The target is dTDP-3-amino-3,6-dideoxy-alpha-D-galactopyranose 3-N-acetyltransferase.

Target sequence: MNNIKKTAIIKDSKVGRRTKIWEFANVYGCDIGDDCNIGSYVEVQNDVKIGHRVTISSHAFICSLVTIEDDVFVGHGVTTINDIHPPSYKRTGSKDQWKKTLIKKGAVIGSNATIFPVTIGENAIVGAGAVVTKDVSDNCVVTGNPAKIVNRKST

Starting nanobody, numbered sequentially along the chain: QVQLVESGGGLVQAGGTLKLSCAASGSITRILRQAWYRQAPGKQRELVASILFTDTTKYADSVKGRFTISKDNAENTLYLRMNSLKPEDTAVYYCKALILVGFDLELYWGQGTQVTVSS

Every structure and binding effect described here is a computational prediction, not a measurement.

Step 1 makes the swaps T54I and T56Y in the binder's CDR2. T54 rests against target R53 and hydrogen-bonds to target D71, while T56 hydrogen-bonds to both. The predicted takeaway is that binding deteriorates sharply. The variant has no reliable placement on the target. Small hydroxyl side chains probably suit this charged patch better than bulkier, greasier ones, though neither swap is tested alone. The starting design remains the parent sequence.

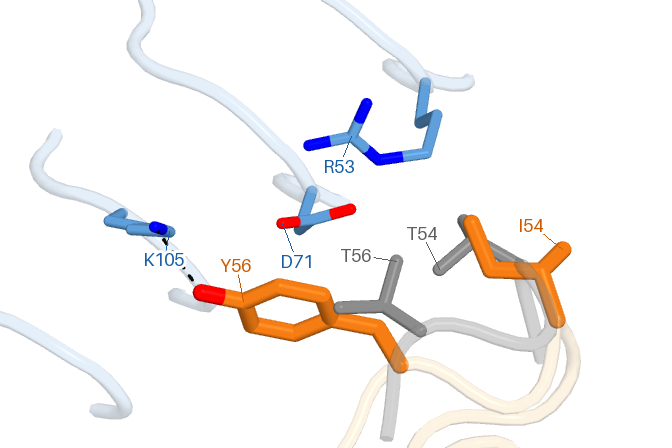
T54I and T56Y near target R53, D71 and K105, with old side chains gray, new ones orange and target residues blue. In every panel, a dashed line is a polar contact in that particular model; the discussion ignores those that don't recur across predictions.

Step 2 combines L52K in CDR2 with F103M and L107Q in CDR3. L52 lies against target D71, F103 grazes target S111 and A128, and L107 sits on target I125. Introducing these swaps is predicted to lower binding greatly. No dependable complex emerges. Polar glutamine may be a poor partner for I125, but the other swaps could be responsible, and all are dropped.

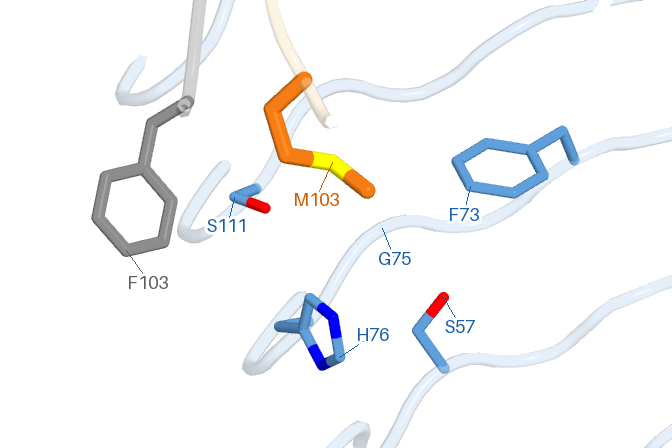
F103M near target S57, F73, G75, H76 and S111.

Step 3 pairs L32I in CDR1 with T54S. L32 nestles against target F73 and V108, and T54 meets target R53 and D71. With this pair, the binder ends up binding far worse in the model. Its position on the target becomes uncertain, so there are no new contacts to explain why such conservative swaps cost so much. Neither is kept.

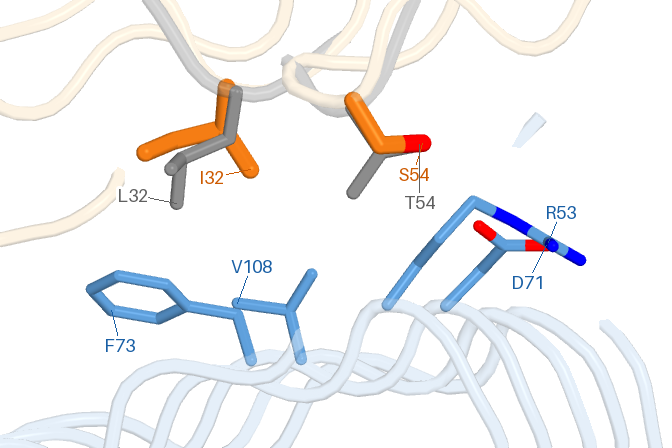
T54S and L32I, overlaid on the parent's pose, with target R53, D71, F73 and V108.

Step 4 takes L32I alone, at the leucine touching target F73 and V108. Upon this swap, the complex is predicted to form less readily. I32 reaches the same partners, so the contacts don't explain the loss. Isoleucine branches closer to the backbone and may fit less comfortably in this version of the binder. The parent sequence stands.

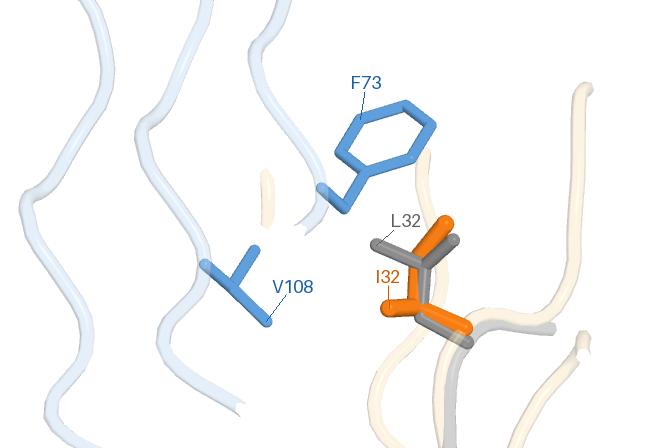
L32I beside target F73 and V108.

Step 5 brings in L32V, F53H and L107R. In the parent sequence, L32 touches target F73 and V108, F53 in CDR2 covers target T55 and F73, and L107 meets target I125. When these swaps are introduced, predicted binding declines steeply. No convincing arrangement is found. Each swap shrinks a hydrophobic side chain or makes it polar, which plausibly weakens the nonpolar packing, but their effects can't be separated. All are discarded.

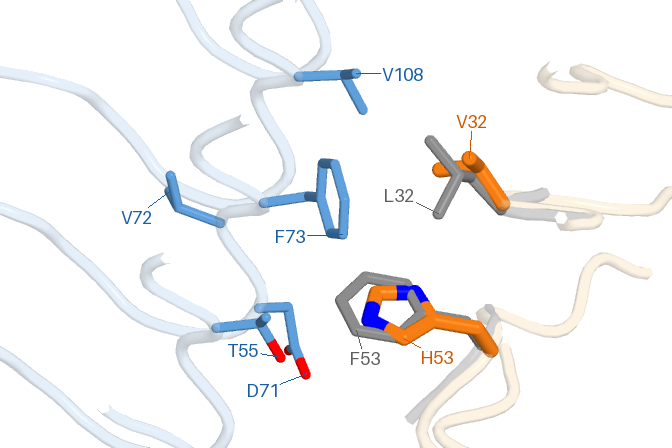
F53H and L32V, overlaid on the parent's pose, with target T55, D71, V72, F73 and V108.

Step 6 isolates T54S, at the threonine that leans on target R53 and hydrogen-bonds to target D71. Computationally, the variant binds very unfavorably compared with the parent sequence. It has no trustworthy pose. Serine retains the hydroxyl, so the missing methyl group may matter in this background. This swap alone could account for the loss in step 3, and it is set aside.

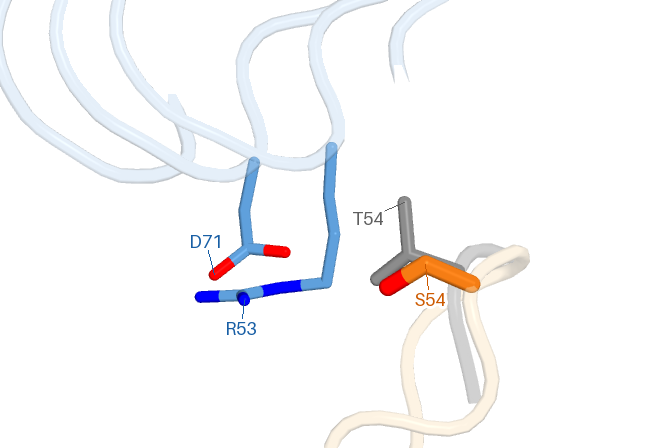
T54S, overlaid on the parent's pose, with target R53 and D71.

Step 7 makes R33S in CDR1 and L98F in CDR3. R33 hydrogen-bonds to the backbone of target G106, N123 and S154 and lies along target N123 and I125, while L98 contacts target V108 and I125. The takeaway from the prediction is that binding deteriorates badly. The model cannot place the binder with confidence. Serine is probably too short to replace arginine's hydrogen bonds, and phenylalanine may also crowd the interface. The parent sequence is unchanged.

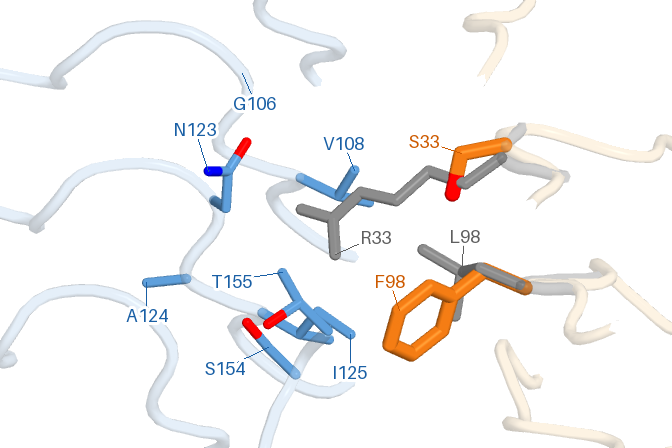
R33S and L98F, overlaid on the parent's pose, with target G106, V108, N123, A124, I125, S154 and T155.

Step 8 is F103S, at the CDR3 residue that only brushes target S111 and A128. Introducing it is expected to raise binding to the target. S103 just grazes A128, and no new contact explains the gain. A large hydrophobic ring with little to bury against may be a liability that a small polar residue removes. This variant becomes the parent sequence.

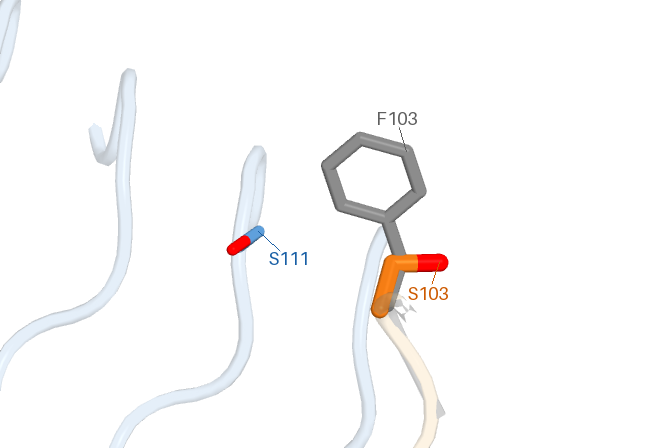
F103S near target S111.

Step 9 applies L32I to the new parent sequence, where L32 still rests on target F73 and V108. With this swap, the binder ends up with weaker predicted binding. I32 keeps both partners, and binder L107 picks up target R152. As in step 4, the contacts offer no reason for the decline, and the swap is dropped.

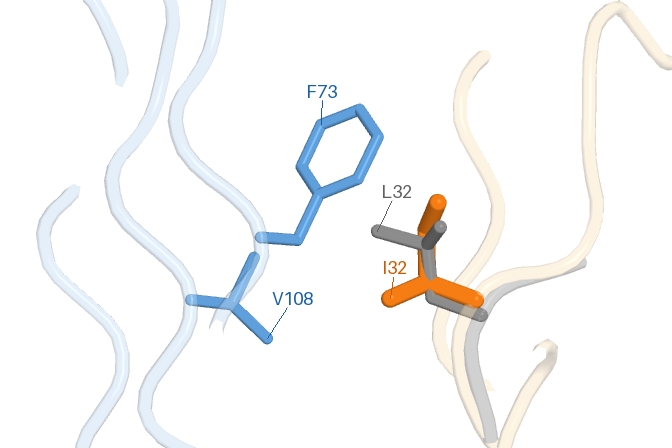
L32I with target F73 and V108.

Step 10 is L100E, at a CDR3 leucine with no steady contact with the target. Upon this swap, the modelled complex forms about as readily as before. E100 only skims target S111, which suggests that the charge is tolerated but contributes little here. It is not carried forward.

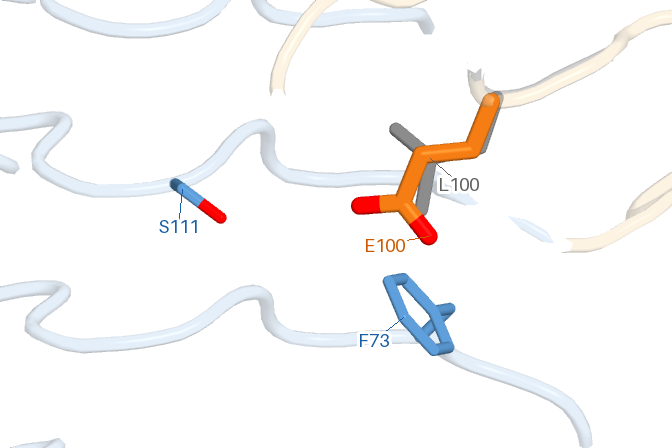
L100E near target F73 and S111.

Step 11 revisits T54S, now with S103 in place, at the threonine facing target R53 and D71. When it is introduced into the parent sequence, computed binding declines drastically. Again the pose is unresolved, so F103S apparently does not offset the cost. T54 stays.

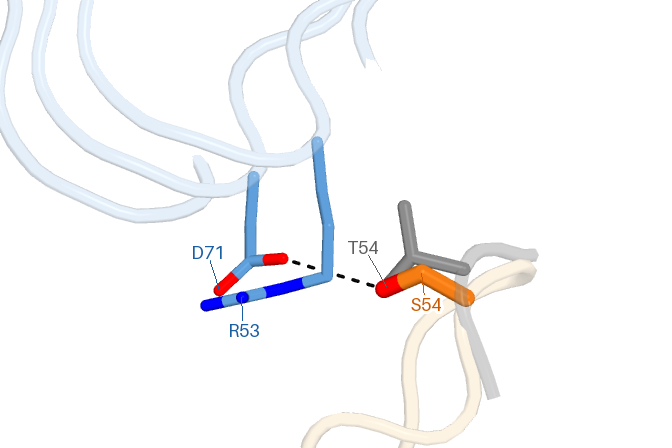
T54S beside target R53 and D71.

Step 12 combines T54H, L100I and S103D. T54 touches target R53 and hydrogen-bonds to target D71, L100 has no regular partner, and S103 grazes target A128. Computationally, this binder compares very unfavorably with the parent sequence. H54 still lies against R53, but its hydrogen bond goes to target T55 instead of D71. I100 reaches target F73, and D103 remains at the edge of A128. Losing the bond to D71 is a plausible cause, though the swaps are not tested separately. None is retained.

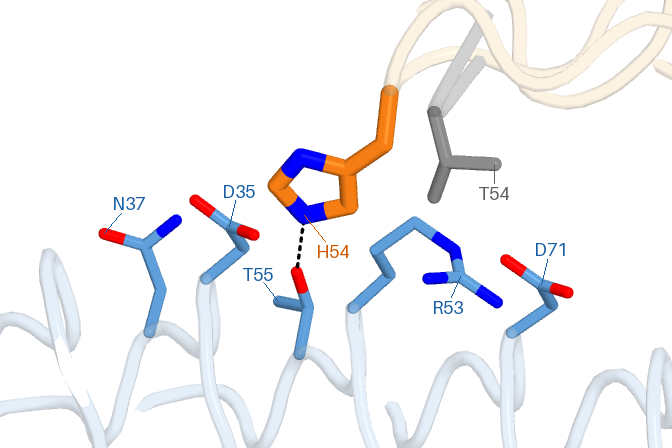
T54H among target D35, N37, R53, T55 and D71.

Step 13 makes T29S in CDR1 together with T54S and L107F. T29 has no steady partner, T54 meets target R53 and D71, and L107 lies on target I125 and S154. The predicted takeaway is that binding improves.

S29 also lacks a steady contact, S54 preserves threonine's interactions, and F107 extends the packing to target T155. Elsewhere, binder F53 gains target D71 and V72, while binder L105 loses target V108. The broader aromatic side chain at 107 may steady the complex enough to accommodate S54, but no variant isolates it. Serine at 54, so costly earlier, evidently depends on its context. All three swaps enter the parent sequence.

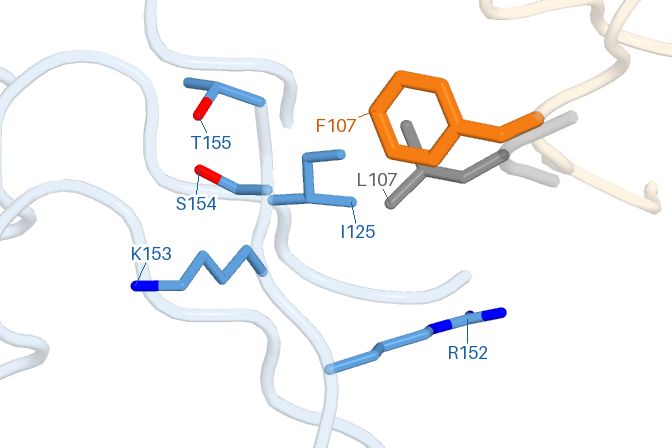
L107F with target I125, R152, K153, S154 and T155.

Step 14 tries F53L, S54Y and K96S. F53 spreads over target T55, D71, V72 and F73, S54 touches target R53 and hydrogen-bonds to D71, and K96 in CDR3 hydrogen-bonds to the backbone of target T155. Introducing this set is predicted to lower binding severely. No reliable pose remains. The lost ring at 53, added bulk at 54 and shortened reach at 96 could each contribute. The parent sequence stays as it is.

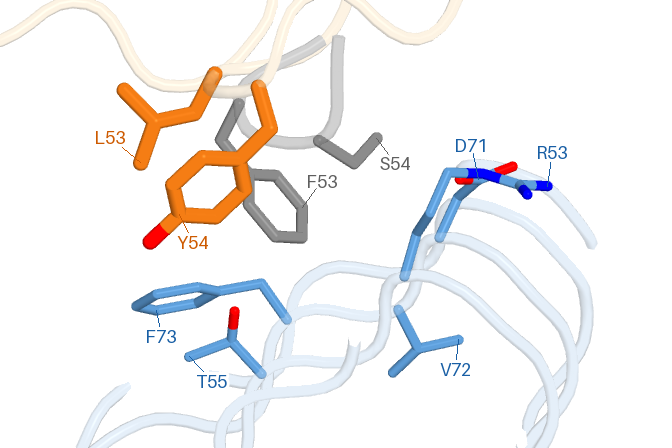
F53L and S54Y with target R53, T55, D71, V72 and F73.

Step 15 pairs L32I with L100E. L32 contacts target F73 and V108, while L100 has no lasting partner. With both swaps, the binder ends up binding better in the prediction.

I32 keeps the same partners, and E100 now hydrogen-bonds to target S111. Binder R30 also gains hydrogen bonds to target S57 and H76 and settles against H76. These polar contacts may explain the gain. Singly, on earlier parents, L32I was unfavorable and L100E neutral, so the benefit could come from their pairing or from the swaps adopted in step 13. Both are kept.

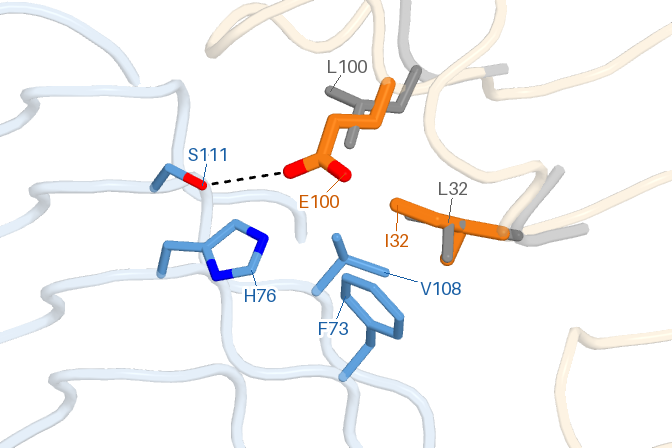
L32I and L100E with target F73, H76, V108 and S111.

The step 15 design is the best overall, carrying T29S, L32I, T54S, L100E, F103S and L107F. It is predicted to bind far better than the starting nanobody, with a confidently modelled interface.

Final sequence: QVQLVESGGGLVQAGGTLKLSCAASGSISRIIRQAWYRQAPGKQRELVASILFSDTTKYADSVKGRFTISKDNAENTLYLRMNSLKPEDTAVYYCKALIEVGSDLEFYWGQGTQVTVSS

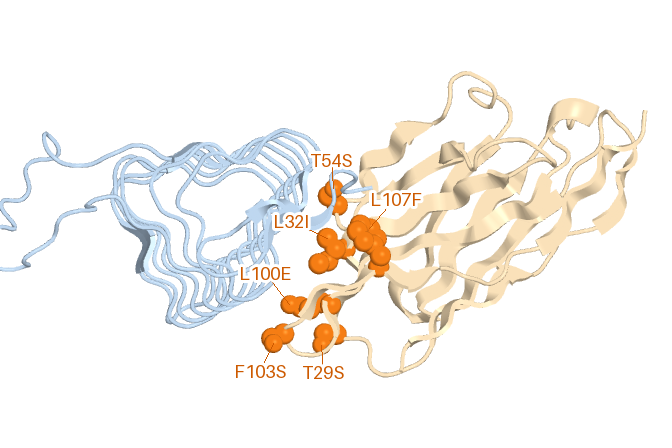
The whole final complex, with the target pale blue, the binder pale orange and side chains that differ from the start as orange spheres.

Against this target, the predictions favor hydrophobic side chains over its F73, V108 and I125. The binder supplies leucine or, in the final context, isoleucine at 32, phenylalanine at 53 and 107, and leucine at 98 and 105. Around that core, they favor small hydroxyl residues at binder positions 54 and 56 facing target R53 and D71. Long basic side chains complete the interface, with binder R30 reaching target S57 and H76, and binder R33 and K96 bonding to the target backbone, the latter at T155 alongside framework Y37. At the rim, serine is favored over phenylalanine at binder position 103, and glutamate at 100 can engage target S111.

The predictions argue against bulky residues at 54, polar ones at 107, giving up the ring at 53 and shortening R33 or K96, although all of this evidence comes from combined swaps. They also caution against judging a conservative swap in isolation, since T54S and L32I each lower predicted binding alone yet both belong to the best design.